Scientist: The target is the Fervidolysin-like N-terminal prodomain domain-containing protein from Neocallimastigaceae, and the binder is a nanobody. I number each chain sequentially from its first residue.

Target sequence: MNFGLDQPKISETEYSPSTLIIFVDSNIGKDDLKKAIEEYQAEVIYDYNSFNSMAIKIPSGKTIEEAIQYFQNVKGVIMVNRDQKSQLF
Starting nanobody: QVQLQESGGGLVQAGGSLRLSCTYSGQESSILLVGWFRQAPGKERETVATILAGLAFMQYADAVKGRFTISRDNAKDTVYLEMNSLKPEDTAVYYCASVGFGKYHSDTENWGQGTQVTVSS

Predicted starting complex, target first:
């Protein structure tokens, strides 16, 4: 069952392990996050203006854990979430 | 694709209360962020409240803090907006919207049709 390919909690093989959803404090805004994305050479997938958040793809050669740590330290960022179905209630 | 339906709008006197409901369907367990938005005549649409499902993480506009509460009932696939101490300036069309992650992250924001809230003096 643990084939490393597809686990029950994991349609994880159905999504990019390189995608993060990042949430920003609405009072601070997304300017610093946008600069950080450019500096990290990440790709913007979606800009959710109505939700003060962005979906990004991390660059090749970076781990998801490194990217989370990087973006967690950006001013205004309040949540960095992985792109997994298991993130729903 | 996610389908959203708002309900619970209506006419209420200032100081009153109202509960809006946003019921969603069409996607299994991919909806992660849901929000309530409003648009008054002649104004741009503005965020009222958002909730990140599964983490009890909520954000509110300053104008509604302490008066409005967003919540979710997972068993009913419904997000609520409890509106208390209503003011005439809360008069607007209220919309719910959602975004998801995972295999649905390529979807854009999904919006309901809106429900009118009118607060009379």
């Amino acid at each position: 069952m643990n084939f490393g390919l597809d686990q029950p909690k994991i349609s994880e093989t159905e999504y990019s392990p390189s995608t993060l959803i990042i949430f920003v404090d609405s009072n601070i805004g997304k300017d610093d996050l946008k600069k950080a994305i450019e500096e990290y050479q990440a790709e913007v997938i979606y800009d959710y203006n109505s939700f003060n958040s962005m979906a990004i793809k991390i660059p090749s050669g970076k781990t998801i854990e490194e990217a989370i740590q990087y973006f967690q330290n950006v001013k205004g960022v309040i949540m960095v979430n992985r792109d997994q179905k298991s993130q729903l209630f | 694709q996610v389908q959203l339906q708002e309900s619970g709008g209506g006419l209420v006197q200032a100081g009153g209360s109202l509960r809006l409901s946003c019921t969603y369907s069409g996607q299994e367990s991919s909806i992660l962020l849901v929000g309530w938005f409003r648009q008054a005549p002649g104004k741009e649409r503005e965020t009222v409240a958002t909730i990140l499902a599964g983490l009890a993480f909520m954000q509110y506009a300053d104008a509604v803090k302490g008066r409005f509460t967003i919540s979710r009932d997972n068993a009913k696939d419904t997000v609520y907006l409890e509106m208390n101490s209503l003011k005439p300036e809360d008069t607007a069309v209220y919309y719910c919207a959602s975004v998801g992650f995972g295999k649905y992250h390529s979807d854009t924001e999904n919006w309901g049709q809106g429900t009118q809230v009118t607060v009379s003096s």

How does the starting design sit?

Colleague: Mostly through greasy side chains. In CDR1, the binder's Leu33 lies against target Phe23 and Phe51. In CDR2, Leu52 meets target Phe23, Leu55 meets Met79 and Phe57 meets Ile78. In CDR3, Val99 covers target Tyr48 and Phe51, while Phe101 reaches Ile21 and Asp83. Polar contacts sit at one side: binder Thr47 hydrogen-bonds to the backbone of target Ser50, and Glu109 hydrogen-bonds to Ser50 as well.

Scientist: How firm is all this?

Colleague: Both the structures and the outcomes are computed, judged from the modelled interface; nothing here is measured, and whether any design really binds is unknown.

Scientist: Does Gly35→Asn + Ser106→Asp leave binding unchanged?

Colleague: No, predicted binding goes down, so the starting design remains the incumbent. Gly35, in CDR1, grazes target Phe51, and Ser106, in CDR3, grazes Tyr46. With both replaced, the model gives no reliable placement. Perhaps the added bulk and polarity fit poorly beside these aromatic rings, but the pair can't be separated.

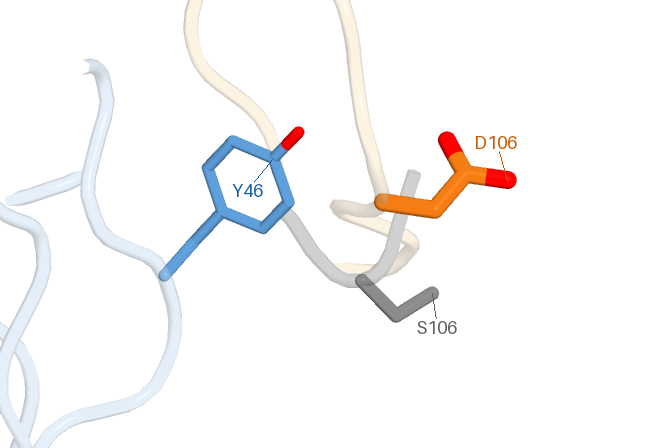
Close-up of Ser106→Asp near target Tyr46, with the old side chain gray, the new one orange and the target's residues blue. In every panel, a dashed line is a polar contact in that particular model; the text follows the consensus of the predictions, so the two can differ.

Scientist: Does Leu32→Ala + Leu55→Trp + Asp107→Glu improve complementarity at the interface with the target?

Colleague: No, predicted binding is about unchanged, and the incumbent stays. The binder shifts. In CDR1, Leu32 grazes target Gln87 and Leu88, whereas Ala32 grazes Ile21. In CDR2, Leu55 rests on Met79, but Trp55 rests on Tyr15. In CDR3, residue 107 only brushes Tyr46 either way. One plausible reading is that contacts are traded rather than added.

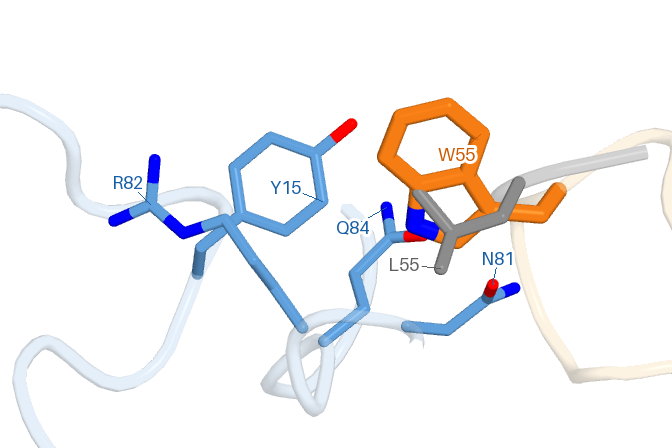
Close-up of Leu55→Trp, the old binder laid onto the new pose, with target Tyr15, Asn81, Arg82 and Gln84.

Scientist: Predict the consequence of Gly102→Lys for target engagement.

Colleague: Probably no real change in predicted engagement, so it isn't adopted. Gly102, in CDR3, merely grazes target Gln84. The lysine's own position can't be trusted, so the contacts don't explain the flat result.

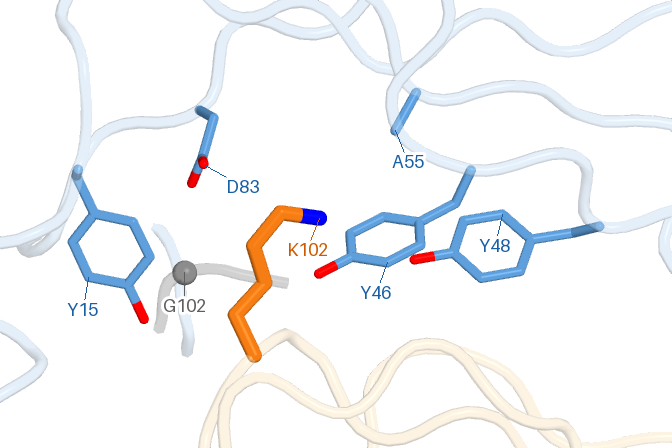
Close-up of Gly102→Lys with target Tyr15, Tyr46, Tyr48, Ala55 and Asp83.

Scientist: Does Gly54→Glu + His105→Asp leave binding unchanged?

Colleague: No, predicted binding goes up, and both replacements are carried forward. Yet neither residue touches much: Glu54, in CDR2, grazes target Gly4, and Asp105, in CDR3, gives up His105's light touches on Ile45, Tyr46 and Asp83. The binder shifts, so the benefit may come from elsewhere. Binder Ser30 now hydrogen-bonds to target Gln84, Ile31 covers Gln84 and Tyr104 covers Ile45. In exchange, Leu33 leaves Phe23, Phe101 leaves Asp83 and Glu109 loses its hydrogen bond to Ser50.

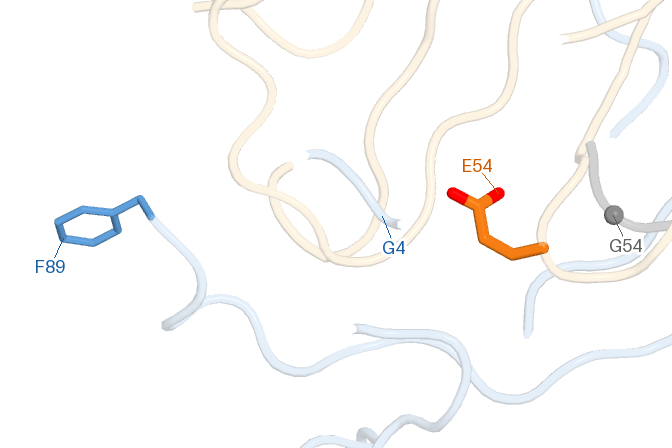
Close-up of Gly54→Glu with target Gly4 and Phe89.

Scientist: On that new incumbent, does Gln27→Met + Thr50→Ser improve complementarity at the interface with the target?

Colleague: No, predicted binding worsens, and the incumbent stands. Gln27, in CDR1, has no lasting contact, but Thr50, in CDR2, lies against target Phe51. Serine lacks threonine's methyl group, which may weaken that contact. The variant's pose is too uncertain to confirm this, or to clear Met27.

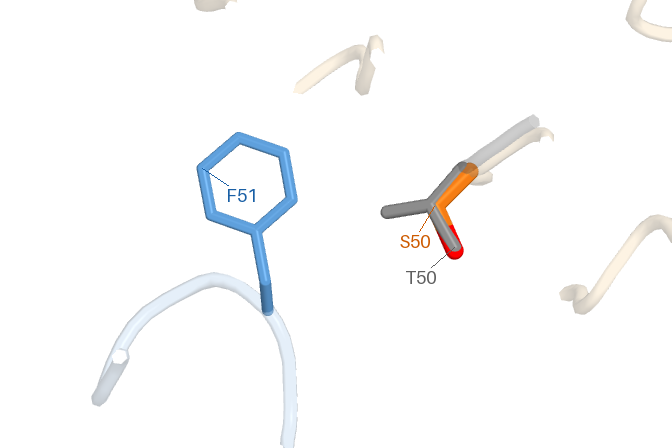
Close-up of Thr50→Ser, the variant laid onto the earlier design's pose, with target Phe51.

Scientist: Predict the consequence of Asp107→Val for target engagement.

Colleague: Probably weaker engagement, as modelled, so aspartate stays. In the incumbent, Asp107 sits in CDR3 without a lasting target contact, and the valine has no dependable placement. The contacts leave this loss unexplained.

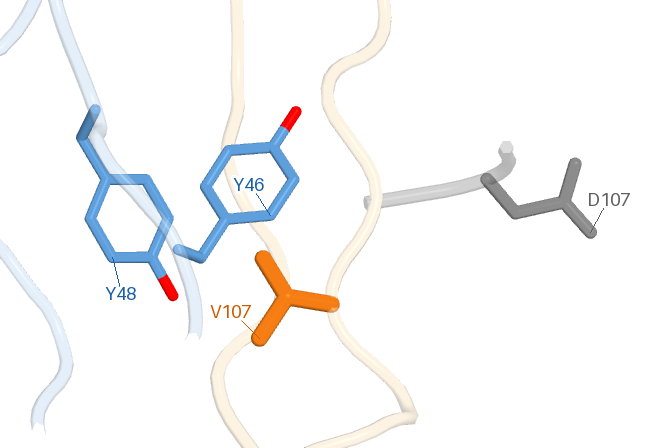
Close-up of Asp107→Val, the variant laid onto the earlier design's pose, with target Tyr46 and Tyr48.

Scientist: Does Leu33→Ala leave binding unchanged?

Colleague: Yes, predicted binding is about unchanged, and the incumbent keeps its leucine. Ala33 still rests on target Phe51. As the binder shifts, Leu32 gains Ile21 and Phe23, and Phe101 regains Asp83. Ser30 and Ile31 let go of Gln84, and Phe57 leaves Phe23. The smaller side chain seems tolerated, with gains and losses roughly offsetting.

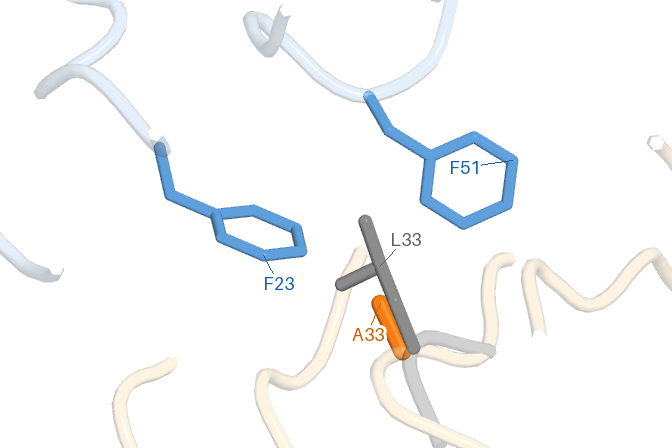
Close-up of Leu33→Ala, the old binder laid onto the new pose, with target Phe23 and Phe51.

Scientist: Does Gln27→Phe + Leu33→Val improve complementarity at the interface with the target?

Colleague: No, predicted binding worsens, and neither is kept. Gln27 makes no lasting contact, while Leu33 lies on target Phe51. No trustworthy pose emerges. Because the still smaller alanine is tolerated at 33, lost size alone doesn't account for this, and the contacts don't say which replacement hurts.

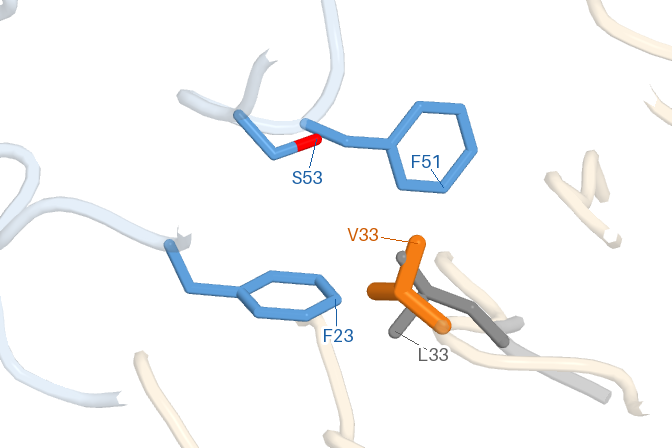
Close-up of Leu33→Val with target Phe23, Phe51 and Ser53.

Scientist: Predict the consequence of Tyr104→Gly + Glu109→Arg for target engagement.

Colleague: Probably weaker engagement, by prediction, so the incumbent holds. Both are CDR3 residues at work. Tyr104 covers target Ile45, Tyr46, Ala55 and Asp83 and hydrogen-bonds to Asp83; Glu109 contacts Tyr46 and hydrogen-bonds to it. Glycine has no side chain to replace the tyrosine's contacts, a likely part of the loss. Arginine's share is unknown, as the pose is unreliable.

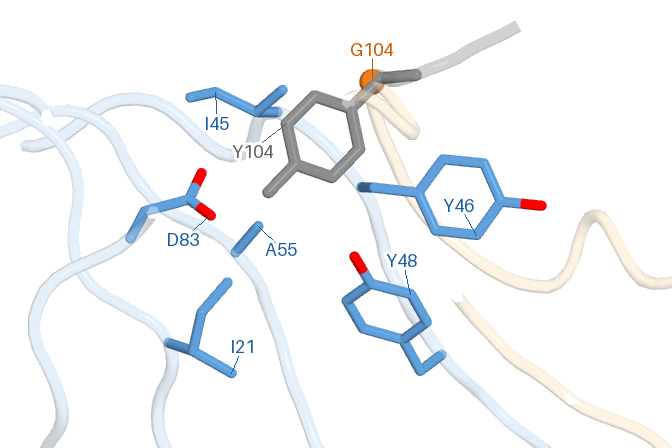
Close-up of Tyr104→Gly, the variant laid onto the earlier design's pose, with target Ile21, Ile45, Tyr46, Tyr48, Ala55 and Asp83.

Scientist: Does Glu28→Gly leave binding unchanged?

Colleague: Yes, more or less unchanged in the prediction, so glutamate remains. Position 28, in CDR1, has no lasting target contact before or after, though the pose shifts. Losing a side chain that isn't touching the target plausibly costs little.

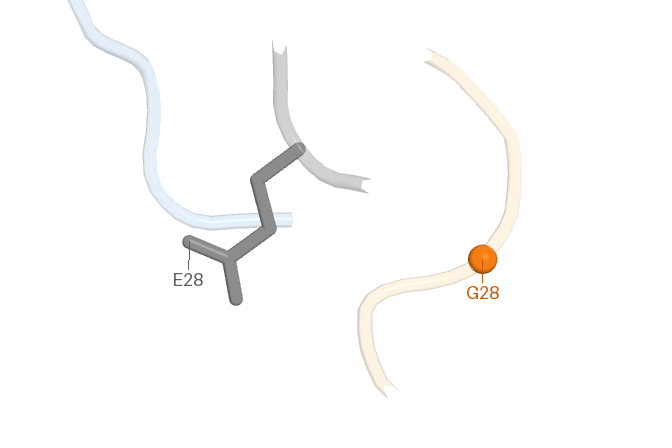
Close-up of Glu28→Gly, the old binder laid onto the new pose, with no target residue near enough to be drawn.

Scientist: Does Glu28→Ile + Ile31→Asp improve complementarity at the interface with the target?

Colleague: No, predicted binding worsens, and the incumbent stays. Glu28 is away from the target, but Ile31, also in CDR1, lies against target Gln84. Aspartate swaps a greasy surface for a charge, which may forfeit that contact. The model can't place the variant confidently, and Ile28 could contribute too.

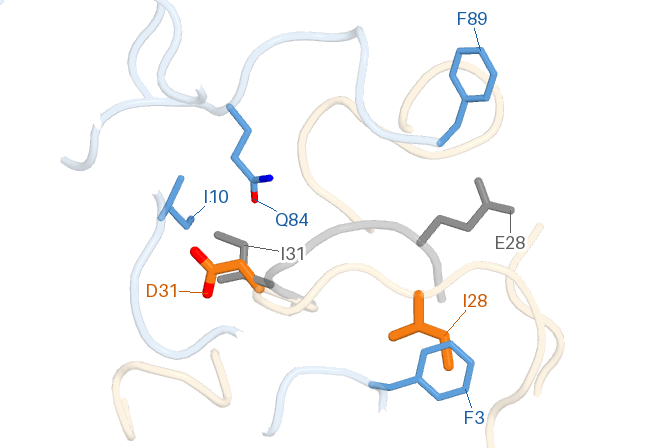
Close-up of Ile31→Asp and Glu28→Ile, the variant laid onto the earlier design's pose, with target Phe3, Ile10, Gln84 and Phe89.

Scientist: Predict the consequence of Tyr104→Met + Glu109→Ile for target engagement.

Colleague: Probably weaker engagement, again only as computed, and neither is adopted. The incumbent's Tyr104 hydrogen-bonds to target Asp83, and its Glu109 to Tyr46. Methionine and isoleucine are greasy and poorly suited to replacing those polar contacts, which may explain the drop. The new pose is unreliable, and the two effects stay entangled.

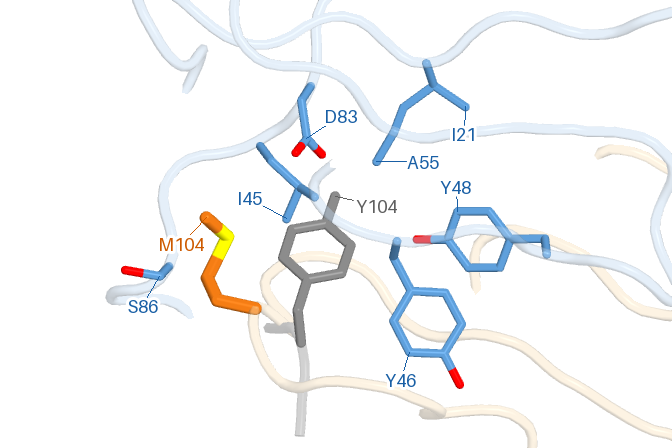
Close-up of Tyr104→Met, the variant laid onto the earlier design's pose, with target Ile21, Ile45, Tyr46, Tyr48, Ala55, Asp83 and Ser86.

Scientist: Does Val34→Ile leave binding unchanged?

Colleague: Yes, about unchanged by prediction, and valine stays. Val34, in CDR1, only grazes target Phe51, and Ile34 has no lasting contact. The binder shifts: Leu32 reaches Ile21 and Phe23, and Leu33 reaches Phe23, while Ser30 and Ile31 lose Gln84 and Thr50 loses Phe51. These exchanges may roughly cancel.

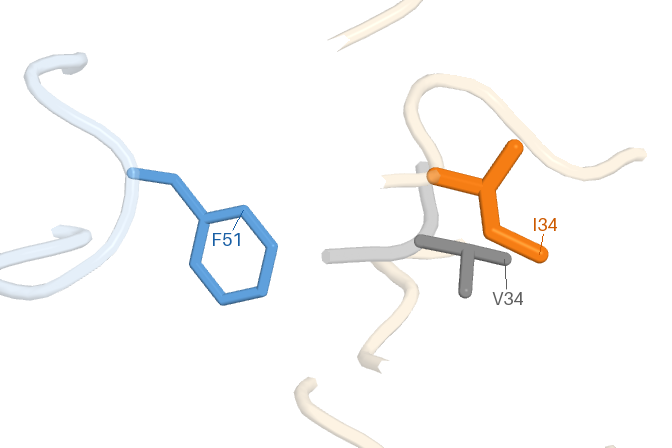
Close-up of Val34→Ile with target Phe51.

Scientist: Does Glu28→Trp + Phe101→Ile + Tyr104→Trp improve complementarity at the interface with the target?

Colleague: No, predicted binding worsens, and the incumbent survives. Glu28 touches nothing steadily, but CDR3's Phe101 covers target Ile21 and Tyr48, and Tyr104 makes its broad contact around Asp83. Isoleucine gives up an aromatic ring, and tryptophan is bulkier than tyrosine; either might disturb the fit. Without a reliable pose, no single replacement can be blamed.

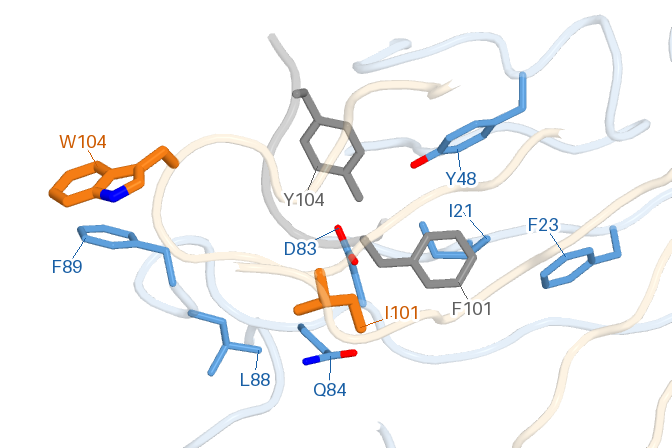
Close-up of Tyr104→Trp and Phe101→Ile, the variant laid onto the earlier design's pose, with target Ile21, Phe23, Tyr48, Asp83, Gln84, Leu88 and Phe89.

Scientist: Predict the consequence of Leu33→Ala + Phe57→Arg + Val99→Leu for target engagement.

Colleague: Probably stronger engagement, as predicted, and all three are carried forward. Ala33 touches target Phe23 and Phe51. In CDR2, Phe57 covers Phe23, Ile78 and Met79; Arg57 keeps Met79 and hydrogen-bonds to the backbone of Ile78. In CDR3, Leu99 keeps Tyr48 and Phe51 and adds Phe23, plausibly because it is larger than valine. Leu32 also gains Ile21 and Phe23, though Ser30 and Ile31 lose Gln84. Leu33→Ala is flat by itself, so it doesn't explain the gain alone; the others aren't isolated.

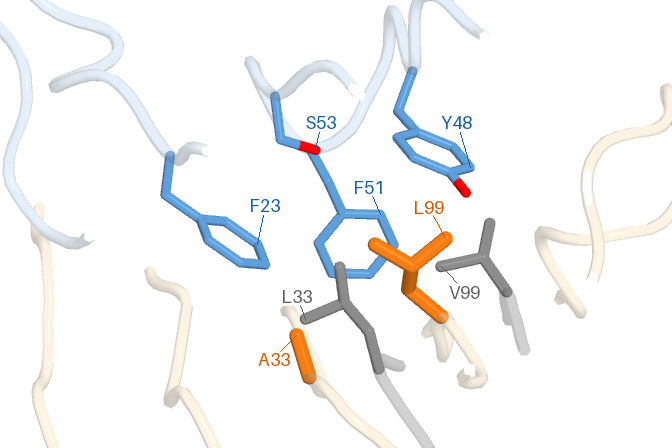
Close-up of Val99→Leu and Leu33→Ala with target Phe23, Tyr48, Phe51 and Ser53.

Scientist: Does Asp107→Val, now on this incumbent, leave binding unchanged?

Colleague: No, predicted binding goes up by a large margin, and valine is carried forward. Asp107 has no lasting contact, whereas Val107 settles against target Ile21, Tyr48 and Ala55. A greasy side chain plausibly suits that patch better than a charge. The binder also shifts, bringing Tyr24, Ile31 and Val34 onto Phe89, while Arg57 drops its hydrogen bond to Ile78's backbone. The same replacement lowers the prediction in the earlier incumbent, so its value depends on the surroundings.

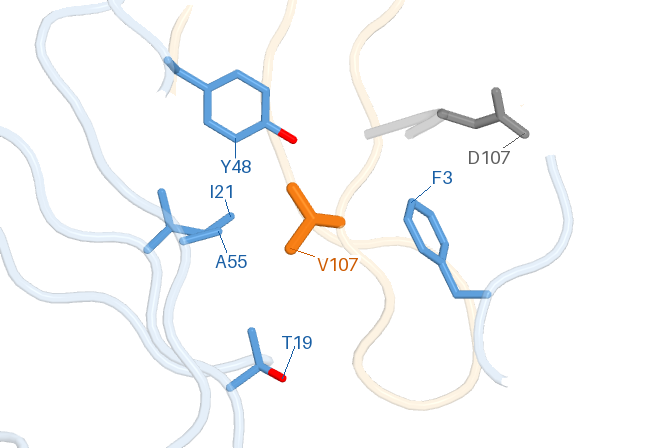
Close-up of Asp107→Val, the old binder laid onto the new pose, with target Phe3, Thr19, Ile21, Tyr48 and Ala55.

Scientist: Does Arg57→Tyr + Leu99→Val + Phe101→Lys improve complementarity at the interface with the target?

Colleague: No, predicted binding worsens greatly, and the incumbent stays. Arg57 now forms a salt bridge with target Asp25; Tyr57 manages only a hydrogen bond there. Val99 loses Phe23. Phe101 spans Thr19 through Ile21 and Asn81 through Asp83, while Lys101 keeps only Thr19, Ile21 and Asp83, plus a hydrogen bond to Thr19's backbone. Losing greasy surface and a charge pair may both matter, but the shares can't be assigned.

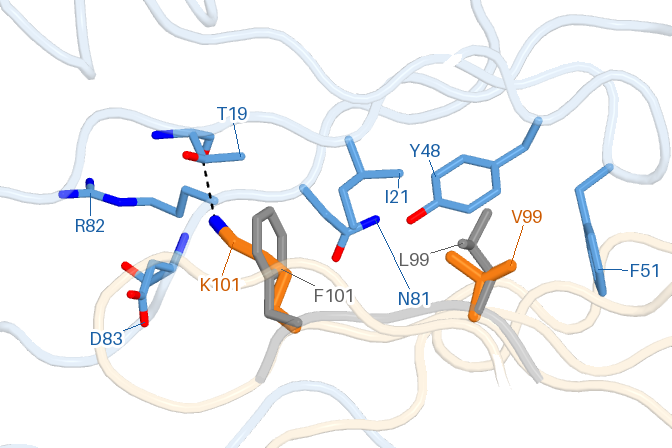
Close-up of Phe101→Lys and Leu99→Val, the old binder laid onto the new pose, with target Thr19, Ile21, Tyr48, Phe51, Asn81, Arg82 and Asp83.

Scientist: Predict the consequence of Tyr104→Pro for target engagement.

Colleague: Probably much weaker engagement, according to the model, so tyrosine stays. In this incumbent, Tyr104 hydrogen-bonds to target Glu12 and rests on Glu12 and Tyr15. Pro104 has no lasting contact. Proline lacks tyrosine's ring and hydroxyl, the likely reason. The pose shifts too: Tyr24 and Ile31 leave Phe89, and new hydrogen bonds from Ser30 to Gln84 and Glu54 to Asn81 don't compensate.

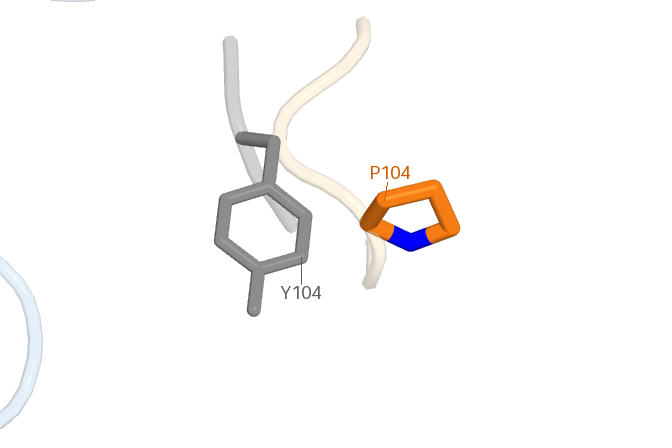
Close-up of Tyr104→Pro, the old binder laid onto the new pose, with no target residue near enough to be drawn.

Scientist: Does Phe101→Tyr leave binding unchanged?

Colleague: No, predicted binding goes down, and by a lot, so phenylalanine stays. Tyr101 hydrogen-bonds to target Asp83 and to the backbone of Gln84, but leaves Thr19, Leu20, Ile21, Asn81 and Arg82. The added hydroxyl may favor polar partners over the greasy surface. Tyr24 and Ile31 also leave Phe89, and Leu32 leaves Ile21.

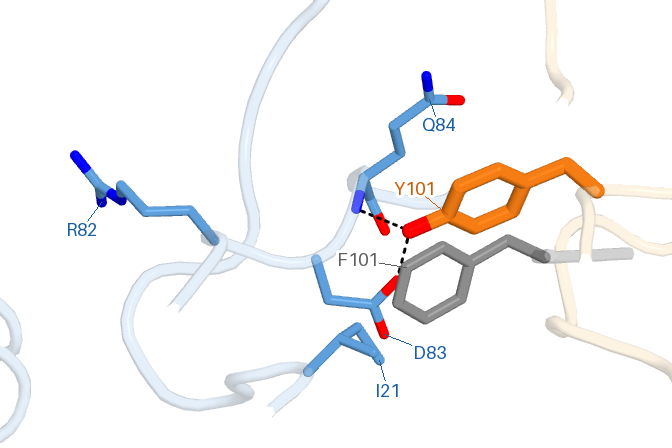
Close-up of Phe101→Tyr, the old binder laid onto the new pose, with target Ile21, Arg82, Asp83 and Gln84.

Scientist: Which design stands as the overall best?

Colleague: The one carrying Leu33→Ala, Gly54→Glu, Phe57→Arg, Val99→Leu, His105→Asp and Asp107→Val. It is predicted to be far better than the starting design, with a confidently modelled interface.

Best design: QVQLQESGGGLVQAGGSLRLSCTYSGQESSILAVGWFRQAPGKERETVATILAELARMQYADAVKGRFTISRDNAKDTVYLEMNSLKPEDTAVYYCASLGFGKYDSVTENWGQGTQVTVSS

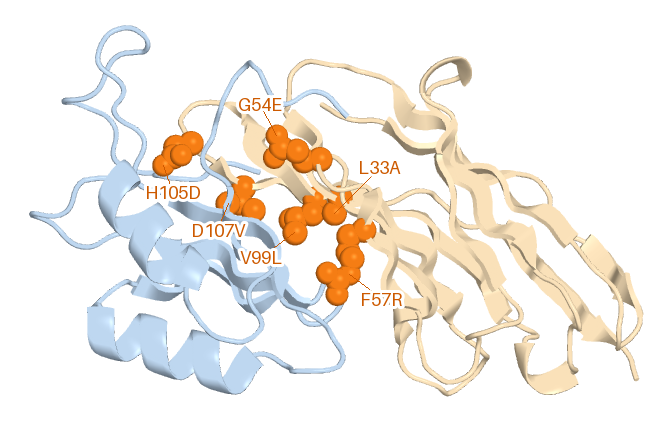
The whole final complex, target pale blue and binder pale orange, with side chains that differ from the start as orange spheres.

Scientist: So what does this target want from a binder?

Colleague: The predictions favor a greasy core over target Ile21, Phe23, Tyr48 and Phe51, filled by Leu32, Ala33, Leu99 and Val107. Alanine suffices at 33. Valine at 107 helps only in the later setting, so it needs the right neighbors.

Position 101 favors phenylalanine: tyrosine alone costs a great deal, and isoleucine and lysine appear only in losing combinations. Position 104 favors tyrosine, for its ring and its hydrogen bond. Proline alone is costly there, and glycine, methionine and tryptophan all lose alongside other replacements.

At the edges, charge can pay. Arg57 pairs with target Asp25, and Asp105 hydrogen-bonds to Thr19, though it sits near the like-charged Asp83 and its benefit is never separated from Glu54's. Tyr24, Ile31 and Val34 favor contact with target Phe89, so a charge at 31 looks risky, though aspartate is tried there only with a second replacement. Thr50 is best left on Phe51, with similar doubt about serine. Position 28 makes no lasting contact, and glycine alone is tolerated there.

Above all, the predictions favor avoiding polar swaps in the greasy core, and rechecking a replacement whenever the pose around it changes.